# Side-chain swaps in a minibinder against an IDEAL domain-containing protein

The target was an IDEAL domain-containing protein from Bacillales.

Target sequence: MRHASIQVRGLMVREEMDRYNAMMEVGLYLEEQGRHDLAWHVQREVDILILPAIERLKEKGRERDRENLRYMIDNGLLDDEDD

Starting binder: GVPFIVRRVVNQVLAEHPEPAAVAQTADGRLHVLFYGRQPGVARVRDAIVRALTPVLAERGLTFTADMEDKTDDDGDRFTDIAIRVRPASEADQ

The predicted pose of the binder on its target:
Amino acid sequence: MRHASIQVRGLMVREEMDRYNAMMEVGLYLEEQGRHDLAWHVQREVDILILPAIERLKEKGRERDRENLRYMIDNGLLDDEDD
Amino acid sequence: GVPFIVRRVVNQVLAEHPEPAAVAQTADGRLHVLFYGRQPGVARVRDAIVRALTPVLAERGLTFTADMEDKTDDDGDRFTDIAIRVRPASEADQ
């Protein structure tokens, strides 16, 4: 069974994802052609493109940490620092 | 900086991991795989990345490291960082 990368979909809206996939293919092609100078520029564009997705990932991490803490409080599962 | 093939291999490994991660390169030329919030199984993902990258980079004459560390950024967001650095295999002997 093949799983699509959830990181790409969870980090990016459709237009960002389509551009990301295109940039990845272009960068790989340029690198295989020995054009590391051009591939480097594509890498920078990829890094810029994903910045909004990184902010979304941080928010997901905050939500996860809040949910874990709430679960522990509700179930009396706090760490070594009881009460 | 790391070759583009590294990003492809890492993304393929991350497709098997249930929680989202970011893959970004910093100015120091390392590729970072970032897992925000405390997540189980990040060490297993790091090991899978190492297994997947080893043959791909070796056939290209490259070696690498993949250092895992728990960090907090300036905004107070906690994350686990897998920092990947790639070097020519000949330089690793120096």

All structures and outcomes described here were computed, by predicting each complex and assessing its interface, and none was measured.

## The first helix and the surrounding loops and strands

The first step placed histidine at the binder's Arg7 and tyrosine at its Asn11. Arg7 had lain against the target's Met24, hydrogen-bonded to Gln43 and formed a salt bridge with Asp47, while Asn11 hydrogen-bonded to target Tyr20. The variant scored below the starting design, which remained the reference, or best design so far. No reliable binding arrangement emerged. Histidine, shorter and mostly neutral, probably could not sustain the salt bridge, although the tyrosine may also have contributed.

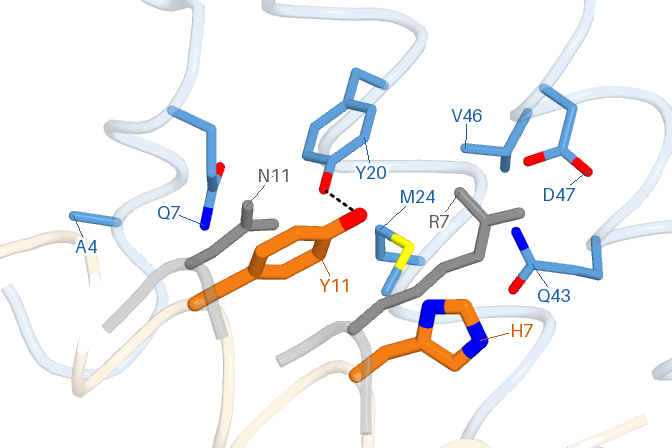
Histidine in place of Arg7 and tyrosine in place of Asn11, with old side chains gray, new ones orange, and target residues including Tyr20, Met24, Gln43 and Asp47 blue. Each close-up shows one of several predicted models, with close polar atoms joined by dashes; the text counts only contacts that most of the models share.

Next came asparagine in place of Gly1, which had no stable contact, and glycine in place of Ala22, which rested on target Ile54. Predicted affinity was higher, and this design became the reference. Asn1 lay against target Trp40, whereas Gly22 only grazed target Ile54 and Leu57. The new terminal contact may explain the gain, but neither swap was tested alone.

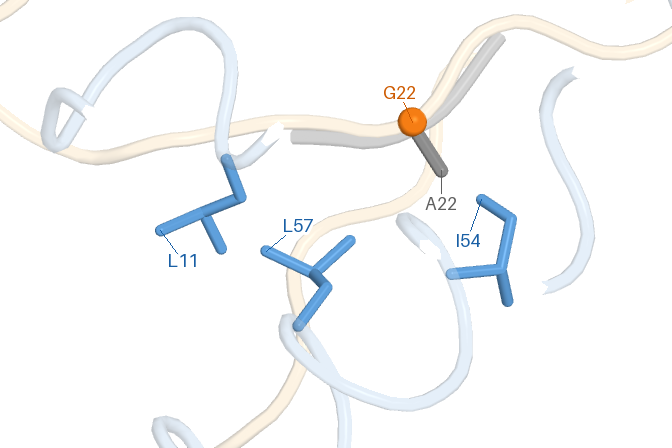
Glycine in place of Ala22, near target Leu11, Ile54 and Leu57.

The third step put phenylalanine in place of Arg7, the partner of target Met24, Gln43 and Asp47, and leucine in place of Pro18, which brushed target Val8. The design was far less likely to bind, by the model, and could not be placed with confidence. Losing arginine's charge was again a plausible cause, confounded by the second swap.

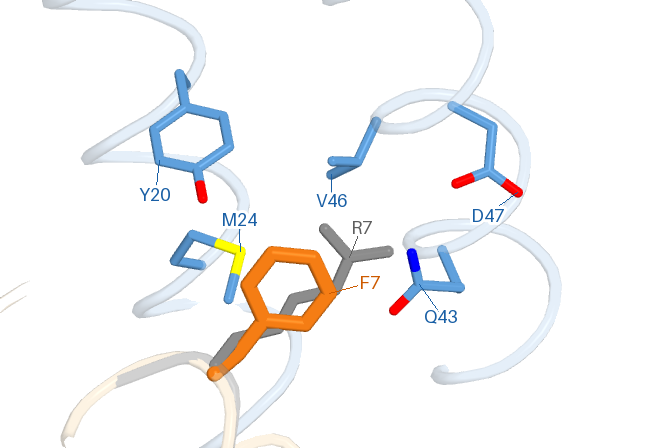
Phenylalanine in place of Arg7, near target Met24, Gln43 and Asp47.

Methionine was then tried in place of Tyr36, with lysine in place of Arg78. Tyr36, on the second strand, lay against target Leu57 and Lys58 and made a backbone hydrogen bond to Arg64; Arg78, on the fourth, scarcely reached target Asp65. The variant scored far below the reference, with no dependable pose. Since lysine preserved the charge, the missing aromatic ring seemed the likelier cause.

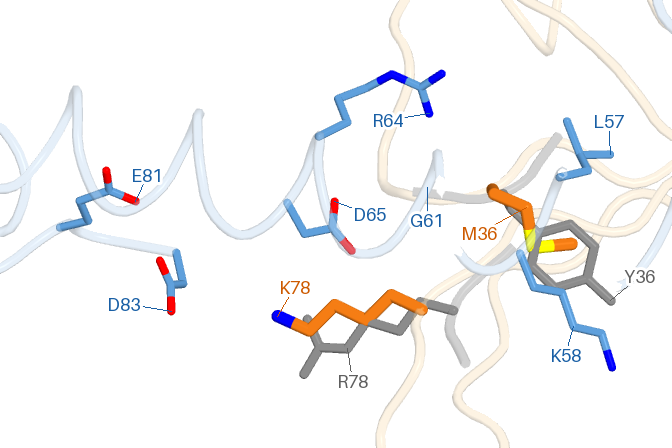
Methionine in place of Tyr36 and lysine in place of Arg78, near target Leu57, Lys58, Arg64 and Asp65.

The fifth step combined lysine in place of Leu14, a first-helix residue that grazed target Arg9, with isoleucine in place of Arg78, near target Asp65. Predicted affinity was much lower, and the binder's position was uncertain. Adding a positive charge near an arginine and removing one near an aspartate could both have been unfavorable.

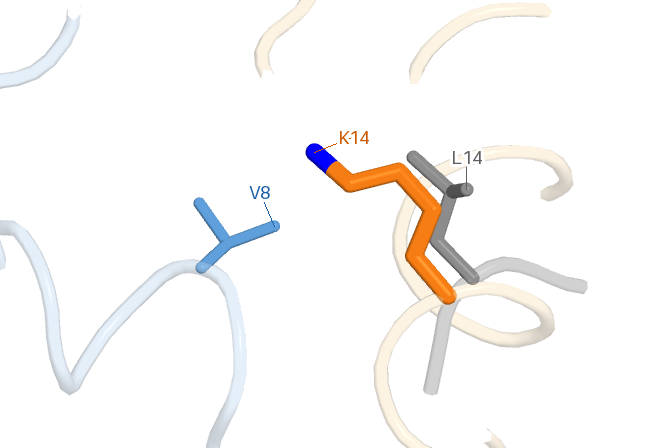
Lysine in place of Leu14, beside target Val8.

Tryptophan in place of Asn1, which touched target Trp40, was paired with histidine in place of Arg78, at the edge of target Asp65. The pair underperformed the reference in silico. Trp1 contacted target His36 as well as Trp40, and binder Ala15 reached target Ile6. However, His78 had no lasting partner, and binder Pro20 and Asp77 lost their packing against target Lys60 and Lys58, respectively. These losses may have outweighed the added contacts.

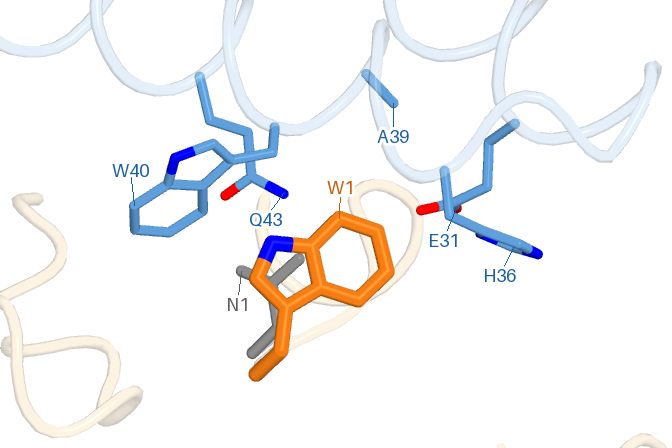
Tryptophan in place of Asn1, near target His36 and Trp40.

## Around the target's Leu57, Lys60 and Arg64

The seventh step introduced isoleucine in place of Leu34, a second-strand residue in marginal contact with target Leu57. It scored below the reference. Ile34 made no consistent contact, and binder Pro20 parted from target Lys60. Branching closer to the backbone may have disturbed the binder's local packing.

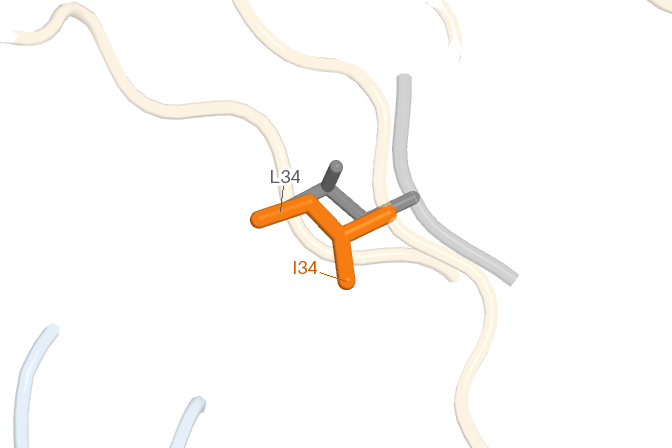
Isoleucine in place of Leu34, with no target residue near enough to show.

Aspartate was then put in place of Ala21, a loop residue that lightly touched target Arg9 and Leu57. Predicted affinity was much higher, and the variant became the reference. Asp21 formed salt bridges with target Lys60 and Arg64. Binder Val23 gained contact with target Ile50 and Ile54, and binder Arg7 with target Val46, while binder Glu19 lost its bridge to Arg64 and Pro20 left target Leu11 and Leu57. The gain belonged to this single swap, probably because a polar side chain could engage a basic patch that alanine could not.

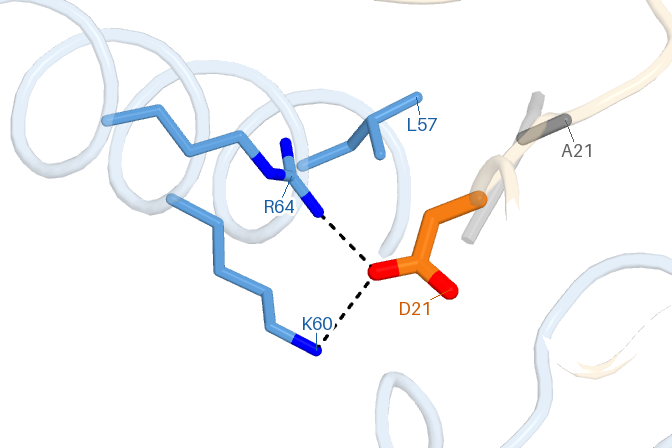
Aspartate in place of Ala21, near target Leu57, Lys60 and Arg64.

In the same loop, phenylalanine in place of Pro20, now without a regular partner, accompanied alanine in place of Gly22, which skimmed target Gln7 and Leu57. The design outperformed the reference in silico and replaced it. Phe20 had no stable contact, and the restored Ala22 only brushed target Ile6, Leu11 and Leu57. Binder Asp21, however, now also packed against target Lys60, and binder Val23 reached target Ala53, suggesting an indirect effect of either swap on loop shape.

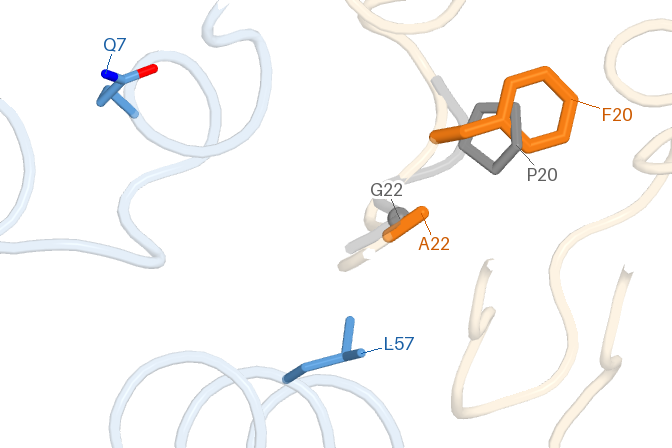
Alanine in place of Gly22 and phenylalanine in place of Pro20, with target Gln7 and Leu57.

The tenth step altered the first strand, with leucine in place of Val23 and tyrosine in place of Thr26. Val23 had sat against target Ile50, Ala53, Ile54 and Leu57; Thr26 touched target Gln43 and hydrogen-bonded to Asp47 through both backbone and side chain. The variant scored about level with the reference and was not kept. Leu23 exchanged target Ile50 for Ile6 and Leu11, and Tyr26 lacked the side-chain bond. Gains and losses, here and elsewhere, apparently balanced.

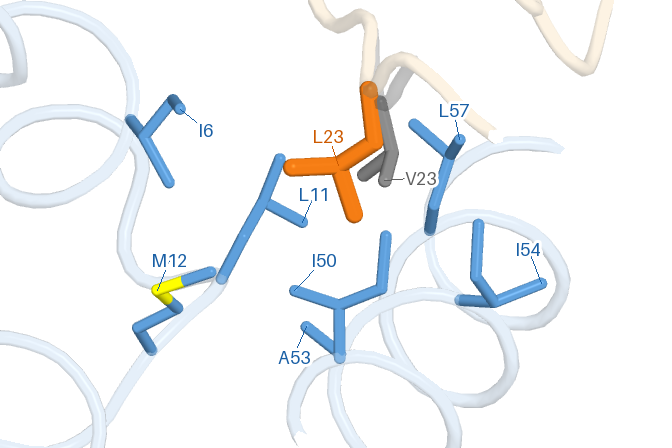
Leucine in place of Val23, among target Ile6, Leu11, Ile50, Ala53, Ile54 and Leu57.

Two loop swaps followed: leucine in place of Glu19, by now without a steady partner, and aspartate in place of Arg38, which made a backbone hydrogen bond to target Asp65. Together they were expected to reduce affinity greatly. Leu19 stayed free, and Asp38 kept the bond and added another to target Asn68, but the binder shifted, drawing its Phe4 away from target Met24 and Gly27. Repulsion between Asp38 and target Asp65 was one possible cause, and the loss of Glu19 another.

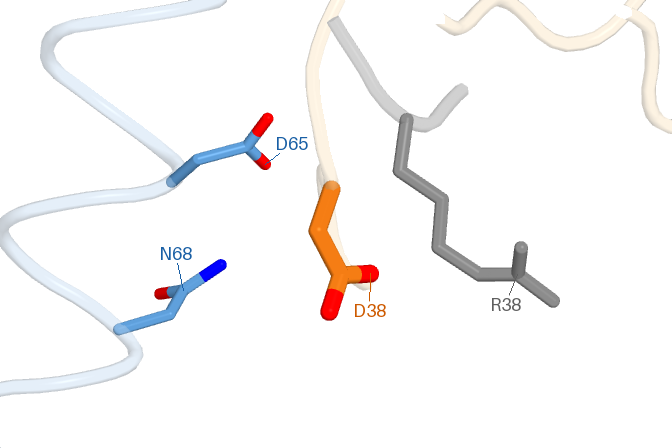
Aspartate in place of Arg38, near target Asp65 and Asn68.

Leucine in place of Val23 was next examined alone, at the patch formed by target Ile50, Ala53, Ile54 and Leu57. Predicted affinity was essentially unchanged, and valine stayed. Leu23 gave up target Ile50 and reached Leu11, suggesting that this nonpolar surface accommodated either aliphatic side chain.

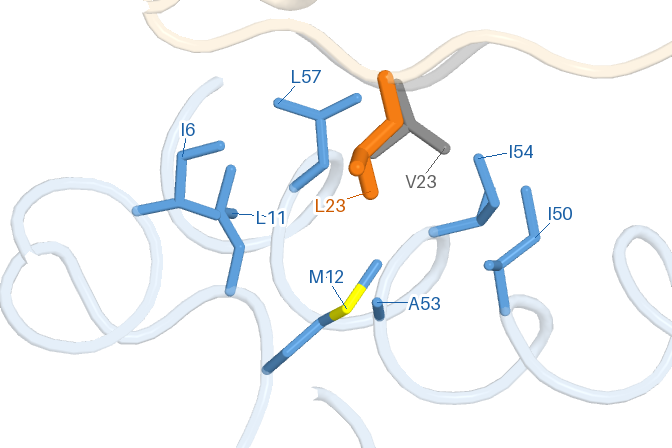
Leucine in place of Val23, with target Leu11, Ile50, Ala53, Ile54 and Leu57.

The thirteenth step put threonine in place of Gln12, a helix residue with no persistent contact, and glutamine in place of Asp21, which bridged to target Lys60 and Arg64. The design was about as likely to bind, by the model, and the reference stood. Thr12 remained unengaged, while Gln21 hydrogen-bonded to target Arg64. A neutral polar group therefore appeared able to stand in for the negative charge.

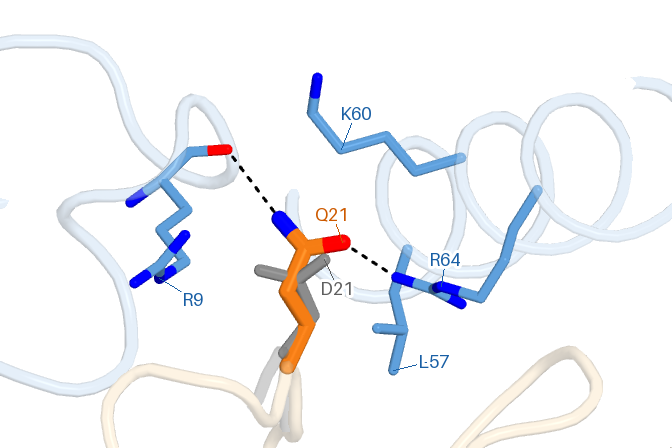
Glutamine in place of Asp21, near target Lys60 and Arg64.

## Aromatic and polar contacts across the helix, loop and sheet

Tyrosine was introduced in place of both Phe4 and the unengaged Glu19. Phe4, in the first helix, had nestled among target Met24, Gly27, Leu28, Val42 and Gln43, with a backbone hydrogen bond to Glu31. The variant scored far below the reference. Tyr4 kept those contacts, touched target Ala39 and hydrogen-bonded to the Gln43 backbone, but binder Ile5 lost target Leu28 and binder Arg7 lost target Val46. Accommodating the hydroxyl may have displaced the helix. Tyr19 found no partner, yet both variants lacking Glu19 fared poorly, so its contribution could not be excluded.

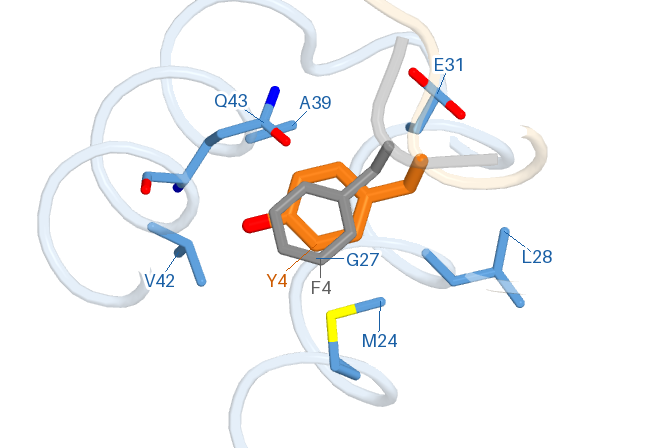
Tyrosine in place of Phe4, among target Met24, Gly27, Leu28, Val42 and Gln43.

Glutamate in place of Asp21, the partner of target Lys60 and Arg64, was combined with asparagine in place of Asp77, which bridged from the fourth strand to target Arg62. Predicted affinity was similar, and neither swap was retained. Glu21 preserved the salt bridges and Asn77 hydrogen-bonded to Arg62, so keeping the same polar partners seemed sufficient.

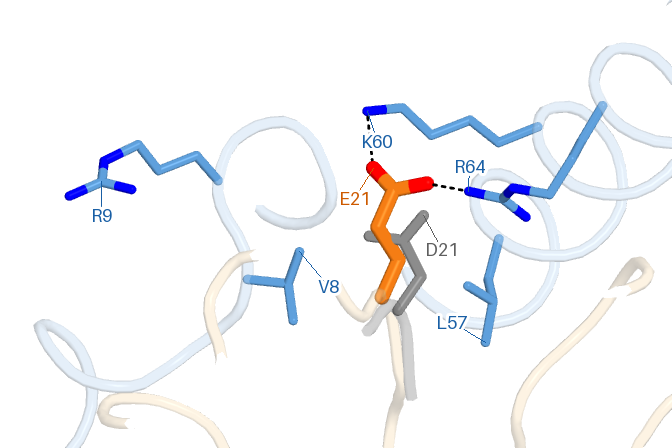
Glutamate in place of Asp21, near target Arg9, Lys60 and Arg64.

The sixteenth step tested aspartate in place of Phe20, which had no sustained contact with the target. It performed on a par with the reference in silico, and phenylalanine stayed. Asp20 was equally unengaged. The earlier gain in this loop was thus unlikely to have depended on the aromatic ring.

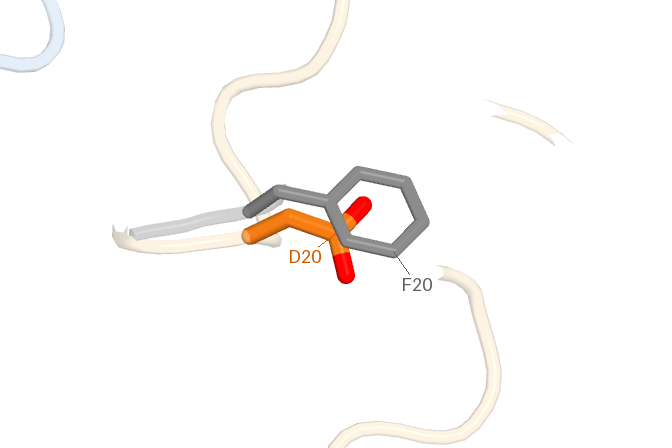
Aspartate in place of Phe20, with no target residue close enough to draw.

Leucine was then put in place of Tyr36, which lay against target Leu57 and Lys58. The design was much less likely to bind, by the model. Leu36 kept the backbone bond to target Arg64 and touched Leu57, Lys60, Gly61 and Arg64, but not Lys58. Farther away, binder Val2 and Arg7 lost their hydrogen bonds to target Gln43. Together with the methionine variant, this suggested that tyrosine helped seat the whole binder in a way these nonaromatic side chains could not.

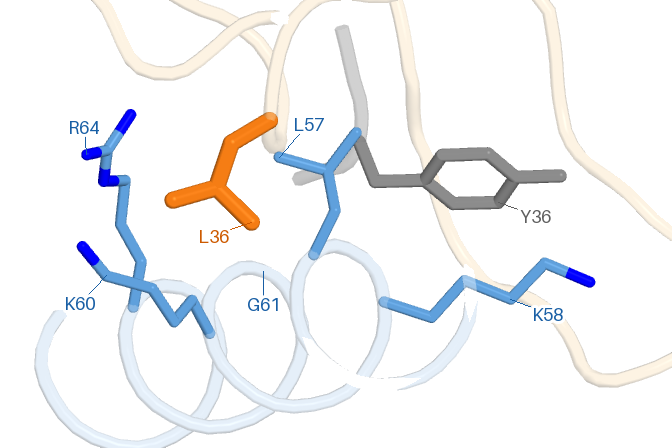
Leucine in place of Tyr36, near target Leu57, Lys58, Lys60, Gly61 and Arg64.

Serine in place of Asn11 shortened a helix residue that both packed against and hydrogen-bonded to target Tyr20. The variant scored about the same as the reference and was not adopted. Ser11 retained only the hydrogen bond, implying that the packing added little.

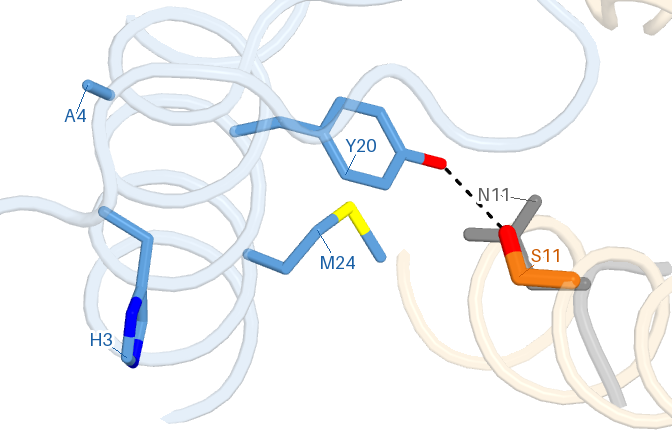
Serine in place of Asn11, near target Tyr20 and Met24.

The nineteenth step put phenylalanine in place of Leu14, which no longer had a regular target contact. Predicted affinity hardly moved, and the reference was kept. Phe14 reached target Ile6 and Gln7, but binder Ile5 lost its backbone hydrogen bond to target Glu31, perhaps offsetting the added packing.

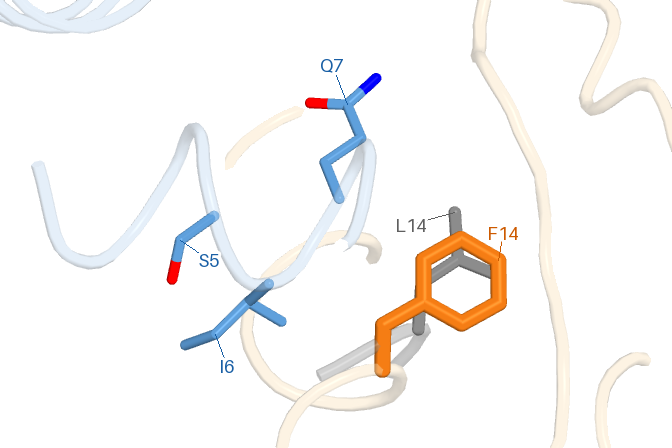
Phenylalanine in place of Leu14, near target Ser5, Ile6 and Gln7.

## The interface as a whole

The best design came from the ninth step and carried asparagine in place of Gly1, phenylalanine in place of Pro20 and aspartate in place of Ala21. It scored far above the starting binder, and its interface was predicted with confidence.

Final binder: NVPFIVRRVVNQVLAEHPEFDAVAQTADGRLHVLFYGRQPGVARVRDAIVRALTPVLAERGLTFTADMEDKTDDDGDRFTDIAIRVRPASEADQ

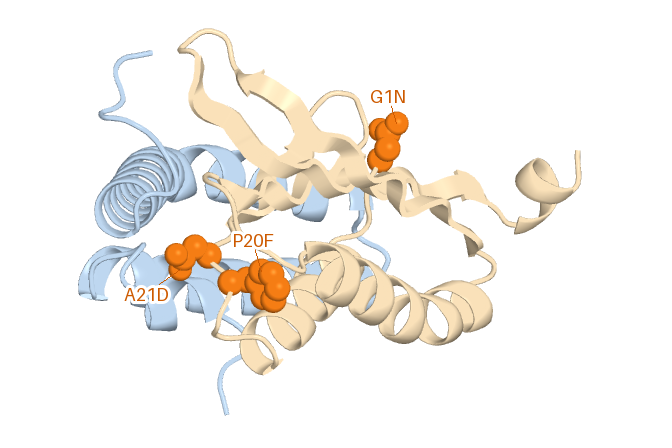
The final complex, with the target pale blue, the binder pale orange and the side chains that differ from the start as orange spheres.

The predictions favored a binder whose first helix presented Phe4 to the largely nonpolar site around target Met24, Leu28 and Val42, Arg7 to target Gln43 and Asp47, and a small hydrogen-bonding residue at position 11 to target Tyr20. In the sheet, they favored valine or leucine at position 23 against target Ala53, Ile54 and Leu57, and tyrosine at position 36 against target Leu57 and Lys58. The clearest gain came from a polar side chain at binder position 21 reaching target Arg64: aspartate produced it, and glutamate or glutamine appeared to serve about as well. Position 20 accepted phenylalanine or aspartate.

The swaps most clearly disfavored were leucine at position 36 and, less severely, isoleucine at position 34, each tested alone. Replacing binder Phe4, Arg7, Glu19, Arg38 or Arg78, or placing lysine at position 14, also accompanied lower predicted affinity, although only in paired swaps. Extra local contacts brought no modelled benefit when they came at the expense of the first helix's contacts with the target.